# Nanobody design against a Peptoniphilaceae cupin domain

The target was a cupin domain from Peptoniphilaceae: MKYSVKDTSAKAHNIYESDNQVVTHLNLKAGESIPSHNSDMSVVVVIYEGEIIFTEENKDYTIKAGDIITLKPNLSHSLKALEDSKLMVIKSDLK

The starting nanobody, numbered sequentially along its chain, was: EVQLVESGGGLVQPGGSLRLSCAASGVTSGDYRMGWFRQAPGKGREFVATHDITVFSSRTNYADSVKGRFTISRDNAGNSVYLQMNSLRAEDTAVYYCLFIDYDPPGTNNAILYWGQGTQVTVSS

Predicted starting complex, target first:
């Protein structure tokens, strides 16, 4: 089944949900951030437009189009947009 | 190895102006970004502005809180950036850090981030 990003100005919206997986689209303006938090699911972040600083615990990474970040459950992380950015956040309950 | 020297911080009255400078040395990359973050006491680092420094891009980006008041610029050589801060307010008080992102560092496929040591800006009431 195909799911697509709809025309949205929303900062965040889910484009797919199941019992064990959520795919969220993020639309961040330059300077916007997602404050530090954690998830009990495994996380993959796929950026396809712009650039963000991703912070995991004490380490900073830059990611831009073509990059991904993977997170094990329960690691704290935050995002800060350096420019207008669009990304997918895939959360999965993996056993 | 990239080294960053910030200058231009100081004490200023509300409504005043300051100009910050950041000079980068040891730059071997033709593909990098420079910019400014700031950190007020008890807070995390906050984005202020960036300037792309590439042959094909001259984009600037600003945090909403500084748009219209702050201007980021660079010299023609591209190794220095400046932050002109006008109409300063008490909430602009912070240590301002220069950021350099090297997108093509030797020996790795990952970008390297360099942070300056910071310059204090104090807007006194």
């Amino acid at each position: 089944m195909k799911y697509s990003v709809k025309d949205t100005s929303a900062k965040a919206h889910n484009i797919y949900e199941s019992d064990n997986q959520v795919v969220t689209h993020l639309n961040l303006k330059a300077g916007e951030s997602i404050p530090s938090h954690n998830s009990d699911m495994s996380v993959v972040v796929v950026i396809y437009e712009g650039e963000i600083i991703f912070t995991e615990e004490n380490k900073d990474y830059t990611i831009k189009a073509g990059d991904i970040i993977t997170l094990k459950p329960n690691l704290s992380h935050s995002l800060k947009a350096l420019e207008d950015s669009k990304l997918m956040v895939i959360k999965s309950d993996l056993k | 190895e990239v080294q960053l020297v910030e200058s231009g911080g100081g004490l200023v009255q509300p409504g005043g102006s300051l100009r910050l400078s950041c000079a980068a040395s040891g730059v071997t990359s033709g593909d990098y970004r420079m910019g400014w973050f700031r950190q007020a006491p008890g807070k995390g680092r906050e984005f202020v502005a960036t300037h792309d420094i590439t042959v094909f891009s001259s984009r600037t980006n600003y945090a909403d809180s500084v748009k219209g008041r702050f201007t980021i610029s660079r010299d023609n050589a591209g190794n220095s950036v400046y932050l002109q801060m006008n109409s300063l307010r008490a909430e602009d008080t912070a240590v301002y850090y220069c950021l350099f992102i090297d997108y093509d560092p030797p020996g790795t496929n990952n970008a390297i981030l360099y942070w300056g040591q910071g310059t204090q800006v104090t807007v006194s009431s």

Every structure and outcome here is a computed prediction, not an experimental measurement.

## Round 1: R33K, L113S

R33K exchanged one positive side chain for another in CDR1, and L113S put a small polar residue in CDR3. The starting design, serving as the reference, had no reliable placement on the target, so neither old residue had known partners. The variant ranked worse. It could not be placed reliably either, leaving no contacts to explain the drop.

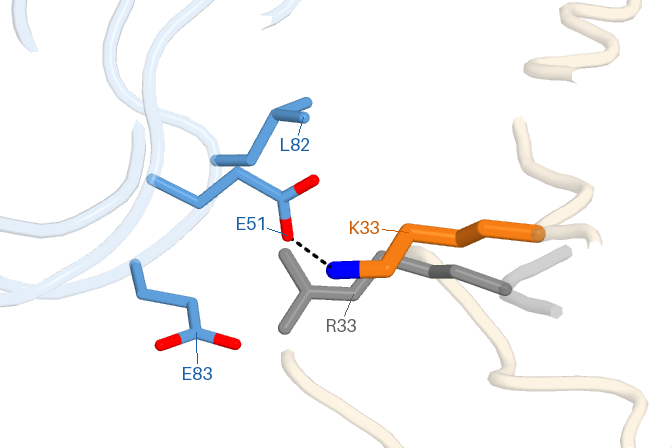
R33K near target E51, L82 and E83, with the old side chain in gray, the new one in orange and target residues in blue. Only one of the repeated predictions is pictured each time, with dashes for its possible hydrogen bonds; only those that persist from model to model count as bonds in the text.

## Round 2: R33E, I101L, Y103W

R33E reversed the CDR1 charge, while I101L and Y103W reshaped an aliphatic side chain and enlarged an aromatic one in CDR3. Predicted affinity was lower than for the start, and the binding mode remained uncertain.

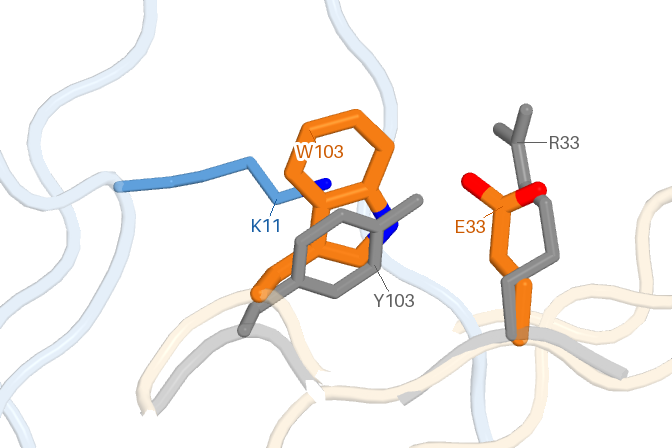
Y103W and R33E with target K11, the old binder overlaid on the new pose.

## Round 3: R33L, L99Y, L113Y

R33L removed the CDR1 charge, and the CDR3 leucines at 99 and 113 became tyrosines. This design scored below the reference. The added aromatic surface came with no dependable interface.

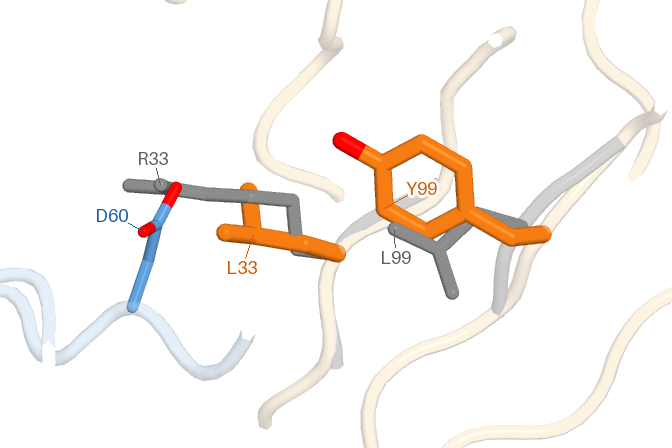
R33L and L99Y with target D60, the old binder overlaid on the new pose.

## Round 4: T50L, L113V

T50L made a CDR2 position larger and more hydrophobic, and L113V shortened a CDR3 side chain. The pair was expected to give a weaker binder, again with no settled orientation to suggest why.

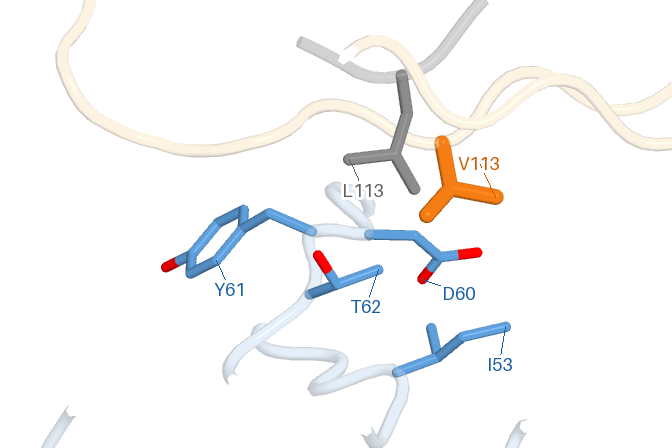
L113V beside target I53, D60, Y61 and T62.

## Round 5: I101P, Y103R

Both swaps fell in CDR3, where proline constrained the backbone and arginine replaced a ring with a positive charge. The variant ranked worse than the start, and its position on the target stayed unresolved.

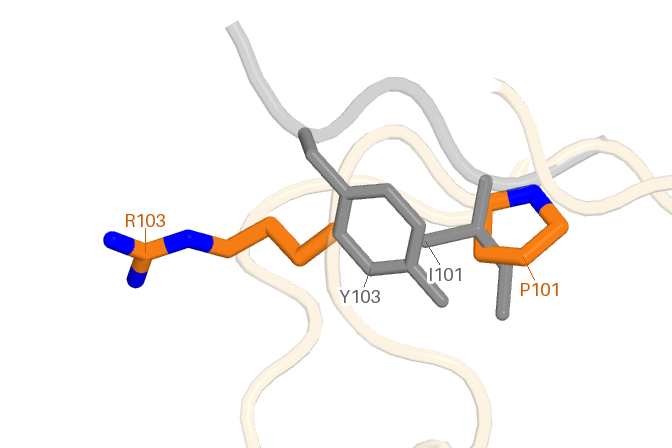
Y103R and I101P, with the old binder overlaid on the new pose and no target residue near enough to draw.

## Round 6: R59P, L113V

Valine returned at 113, now paired with proline in place of CDR2's R59. Predicted affinity was lower. Neither design carrying V113 had docked convincingly, though each included another swap.

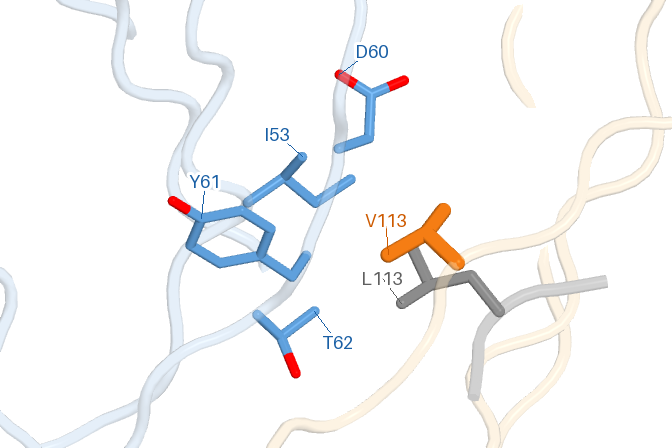
L113V with target I53, D60, Y61 and T62 around it.

## Round 7: T50P, I101V, Y103R

This round put proline in CDR2, trimmed I101 to valine and tried arginine at 103 again. It scored below the start, with no trustworthy contacts to interpret.

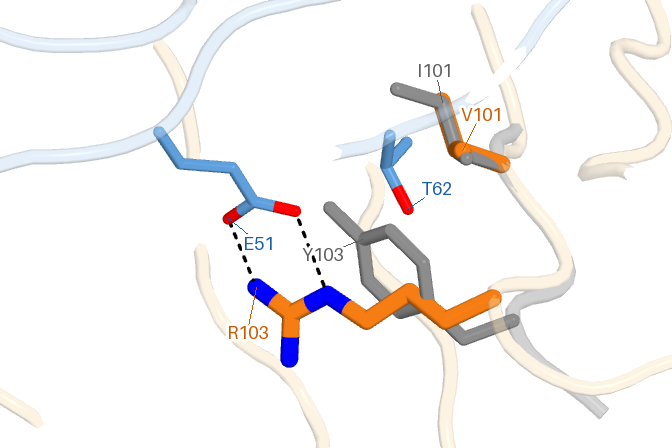
Y103R and I101V with target E51 and T62, the old binder overlaid on the new pose.

## Round 8: R33H, L99N

R33H substituted a shorter, mostly neutral side chain in CDR1, and L99N made the base of CDR3 polar. The variant was expected to be a weaker binder. Its placement was still uncertain, and the start remained the reference.

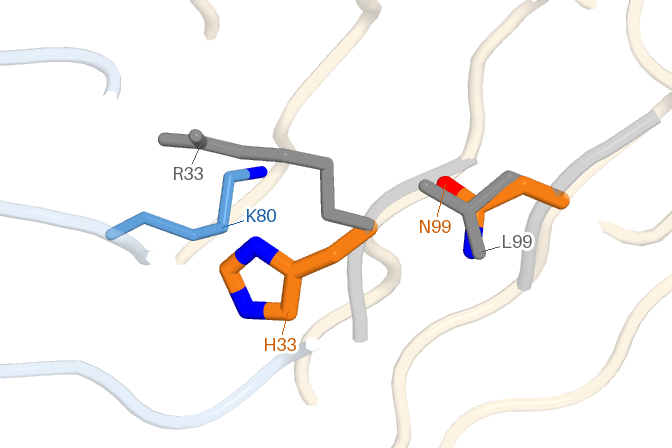
R33H and L99N with target K80, the old binder overlaid on the new pose.

## Round 9: F56D, L113I

F56D replaced a CDR2 aromatic with an acid, and L113I moved the branch point of a CDR3 side chain closer to the backbone. Neither old residue had assignable contacts. The design ranked better and became the reference.

The nanobody now had a defined binding mode. I113 packed against target I53, D60, Y61 and T62, all in strands, while D56 made no consistent contact. Isoleucine's shape may have suited this surface, but losing the phenylalanine could also have helped indirectly, and the swaps were not tested separately.

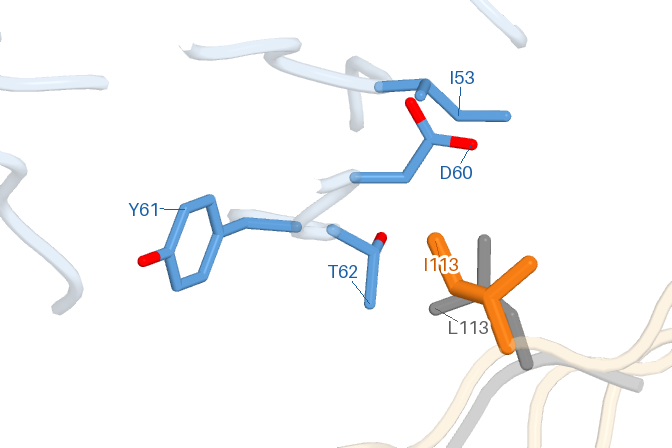
L113I next to target I53, D60, Y61 and T62.

## Round 10: Y103Q, I113L

Y103Q removed a ring that lay against target E51 and K64 and hydrogen-bonded to E51. I113L restored leucine at the position touching target I53 and D60 through T62. Predicted affinity was far lower.

The defined binding mode disappeared although binder D56 was still present, so that residue could not secure it alone. Glutamine can hydrogen-bond but lacks tyrosine's broad face, and leucine branches differently from isoleucine; either difference might have mattered.

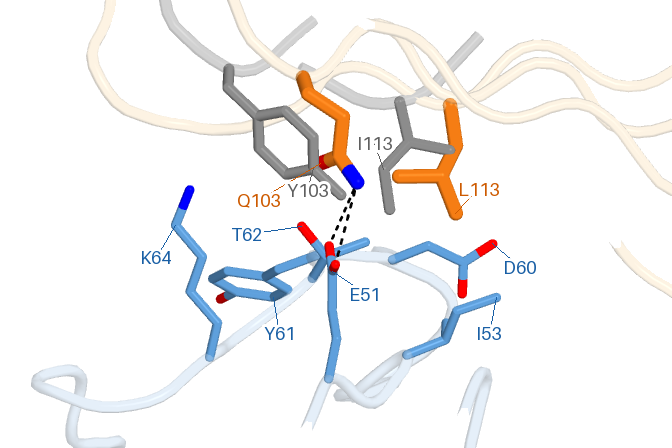
I113L and Y103Q with target E51, I53, D60, Y61, T62 and K64.

## Round 11: R33N, Y103R

R33N removed the binder's salt bridges to target E51 and E83, and Y103R replaced the tyrosine resting on target E51 and K64. The variant scored below the reference.

It could no longer be placed with confidence. A short, neutral asparagine cannot pair charges with the glutamates, and arginine at 103 apparently did not make up for the combined loss.

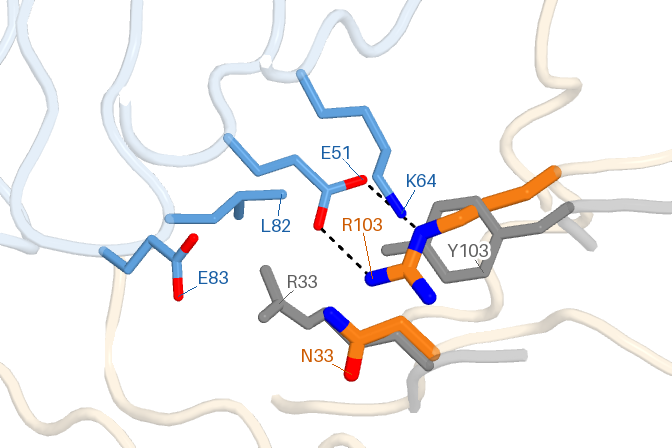
Y103R and R33N with target E51, K64, L82 and E83.

## Round 12: R33K, L99K, Y103L

R33K kept the positive charge facing target E51 and E83. L99K put a charge where leucine had touched target I53, and Y103L removed the ring and hydroxyl that met E51. This design was expected to be a much weaker binder.

No reliable orientation survived. Lysine beside the hydrophobic I53 was plausibly costly, as was losing the tyrosine, so the round could not show whether K33 alone would be tolerated.

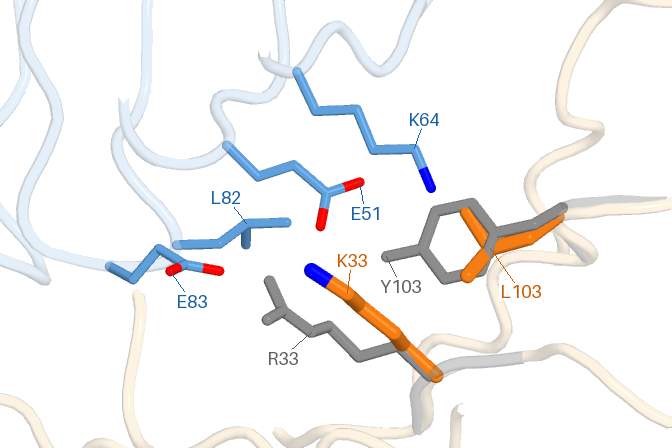
R33K and Y103L with target E51, K64, L82 and E83, the variant overlaid on the earlier design's pose.

## Round 13: D52K, N110E

D52K turned a CDR2 acid into a base, and N110E added an acid in CDR3. Neither old residue had a persistent partner on the target. The design ranked far better and took over as the reference.

K52 formed salt bridges with target E51 and E83, the same loop glutamates engaged by binder R33, while E110 stayed clear. Exchanging a negative charge for a positive one beside this acidic pair was the likeliest explanation, though it was not isolated. Packing also shifted: binder R33 gained target L82, binder N61 moved from E83 to A30, and binder F37 and F47 lost target I53 and A30, respectively.

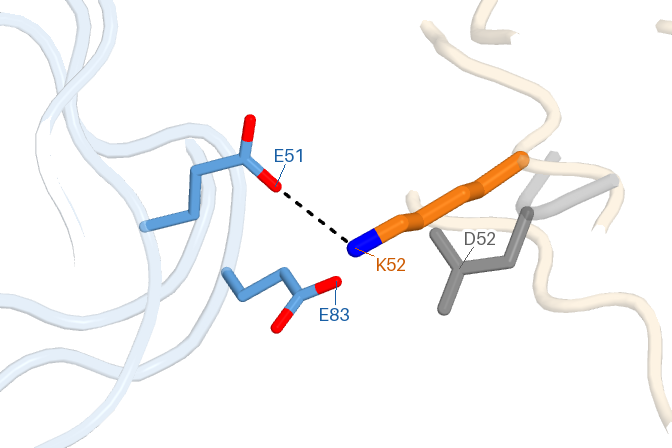
D52K with target E51 and E83.

## Round 14: V55T, S57E, A111P

V55T and S57E altered CDR2 residues that had no stable target contacts, and A111P changed a CDR3 residue that only grazed target T62. Predicted affinity was higher, so all three swaps were carried forward.

The contacts did not readily explain the gain. T55 stayed off the target, P111 still only brushed T62, and E57 sat near target E83, where like charges should repel. Binder F37 did regain its packing on target I53, and proline may have stiffened CDR3 usefully.

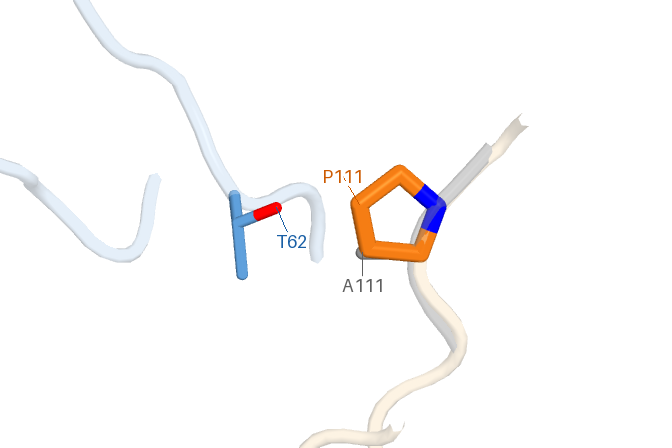
A111P beside target T62.

## Round 15: N109P, I112V

N109P introduced another proline into CDR3, and I112V shortened a nearby side chain. Neither position had been in steady contact with the target. The variant ranked about the same, and the reference was kept. The new residues also stayed out of the interface, which probably explained the small effect.

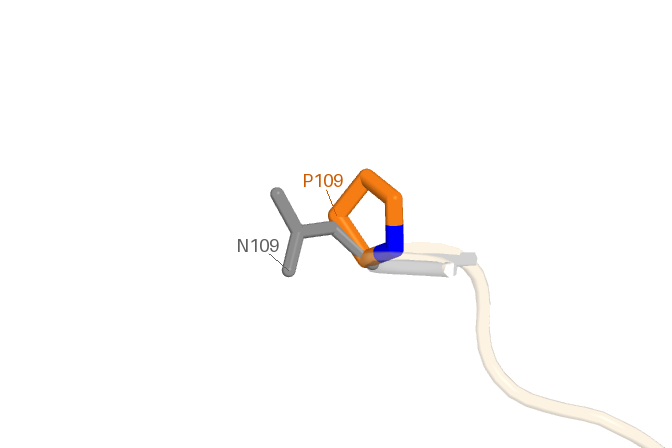
N109P, with no target residue close enough to draw.

## Round 16: L99I, I101V, Y103M

These swaps changed CDR3 contacts: L99 lay against target I53, I101 against T62, and Y103 against E51, to which it also hydrogen-bonded. The variant scored far below the reference.

V101 still packed on T62, but I99 only skimmed I53, and M103 hardly reached E51 and made no hydrogen bond. Binder R33 also lost its packing on target E83, and removal of the E57–E83 repulsion did not compensate. The result suggested that hydrophobicity was not enough at these positions without the matching shape and hydrogen bonding.

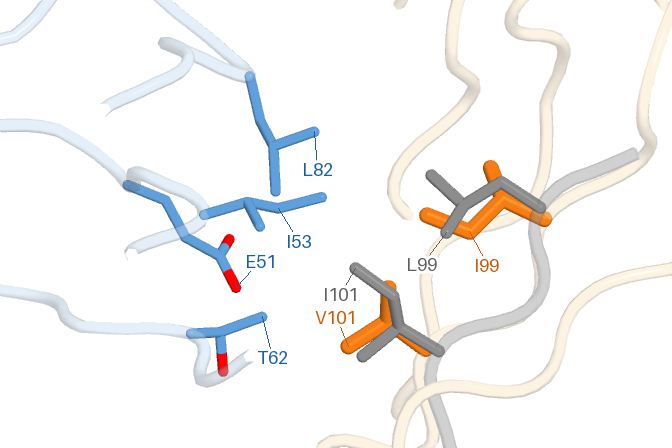
I101V and L99I with target E51, I53, T62 and L82.

## The best design

The round 14 design was best overall, ranking far better than the start with a confidently predicted interface. It carried D52K, V55T, F56D, S57E, N110E, A111P and L113I.

Its sequence was: EVQLVESGGGLVQPGGSLRLSCAASGVTSGDYRMGWFRQAPGKGREFVATHKITTDESRTNYADSVKGRFTISRDNAGNSVYLQMNSLRAEDTAVYYCLFIDYDPPGTNEPIIYWGQGTQVTVSS

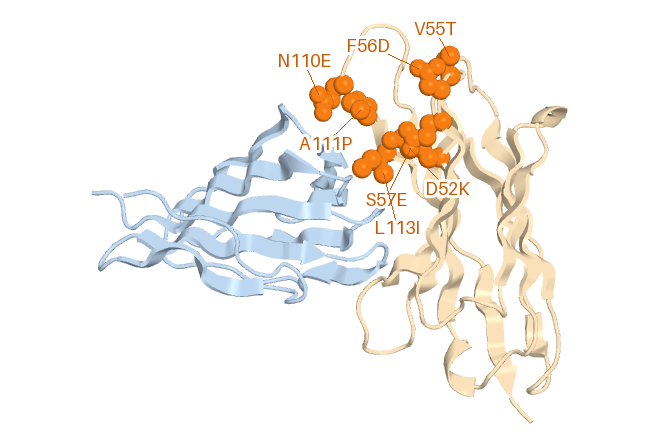
The whole final complex, with the target in pale blue, the binder in pale orange and side chains that differ from the start as orange spheres.

## What this target wants

The predictions favored positive charge facing the target's E51 and E83. Binder R33 and K52 bridged to both, R59 paired with E83, and Y103 supplied a ring and a hydrogen bond at E51.

On the neighboring strands they favored closely fitted hydrophobic side chains: binder L99 on target I53, I101 on T62, and I113 across I53 and D60 through T62. The framework contributed too. Binder F37 covered target I53, K80 and L82, F47 covered A30, G31 and L82, and W115 packed on I53 and hydrogen-bonded to D60. Binder N61 touched target A30 and E83, and binder D64 paired with target K29.

The predictions argued against replacing binder R33, L99, I101 or Y103, even conservatively, or using anything but isoleucine at 113, although these changes always came in combinations. An acid at binder 52 looked unfavorable, while one at 57 was tolerated. Binder positions 109 and 112, away from the interface, appeared freer to vary.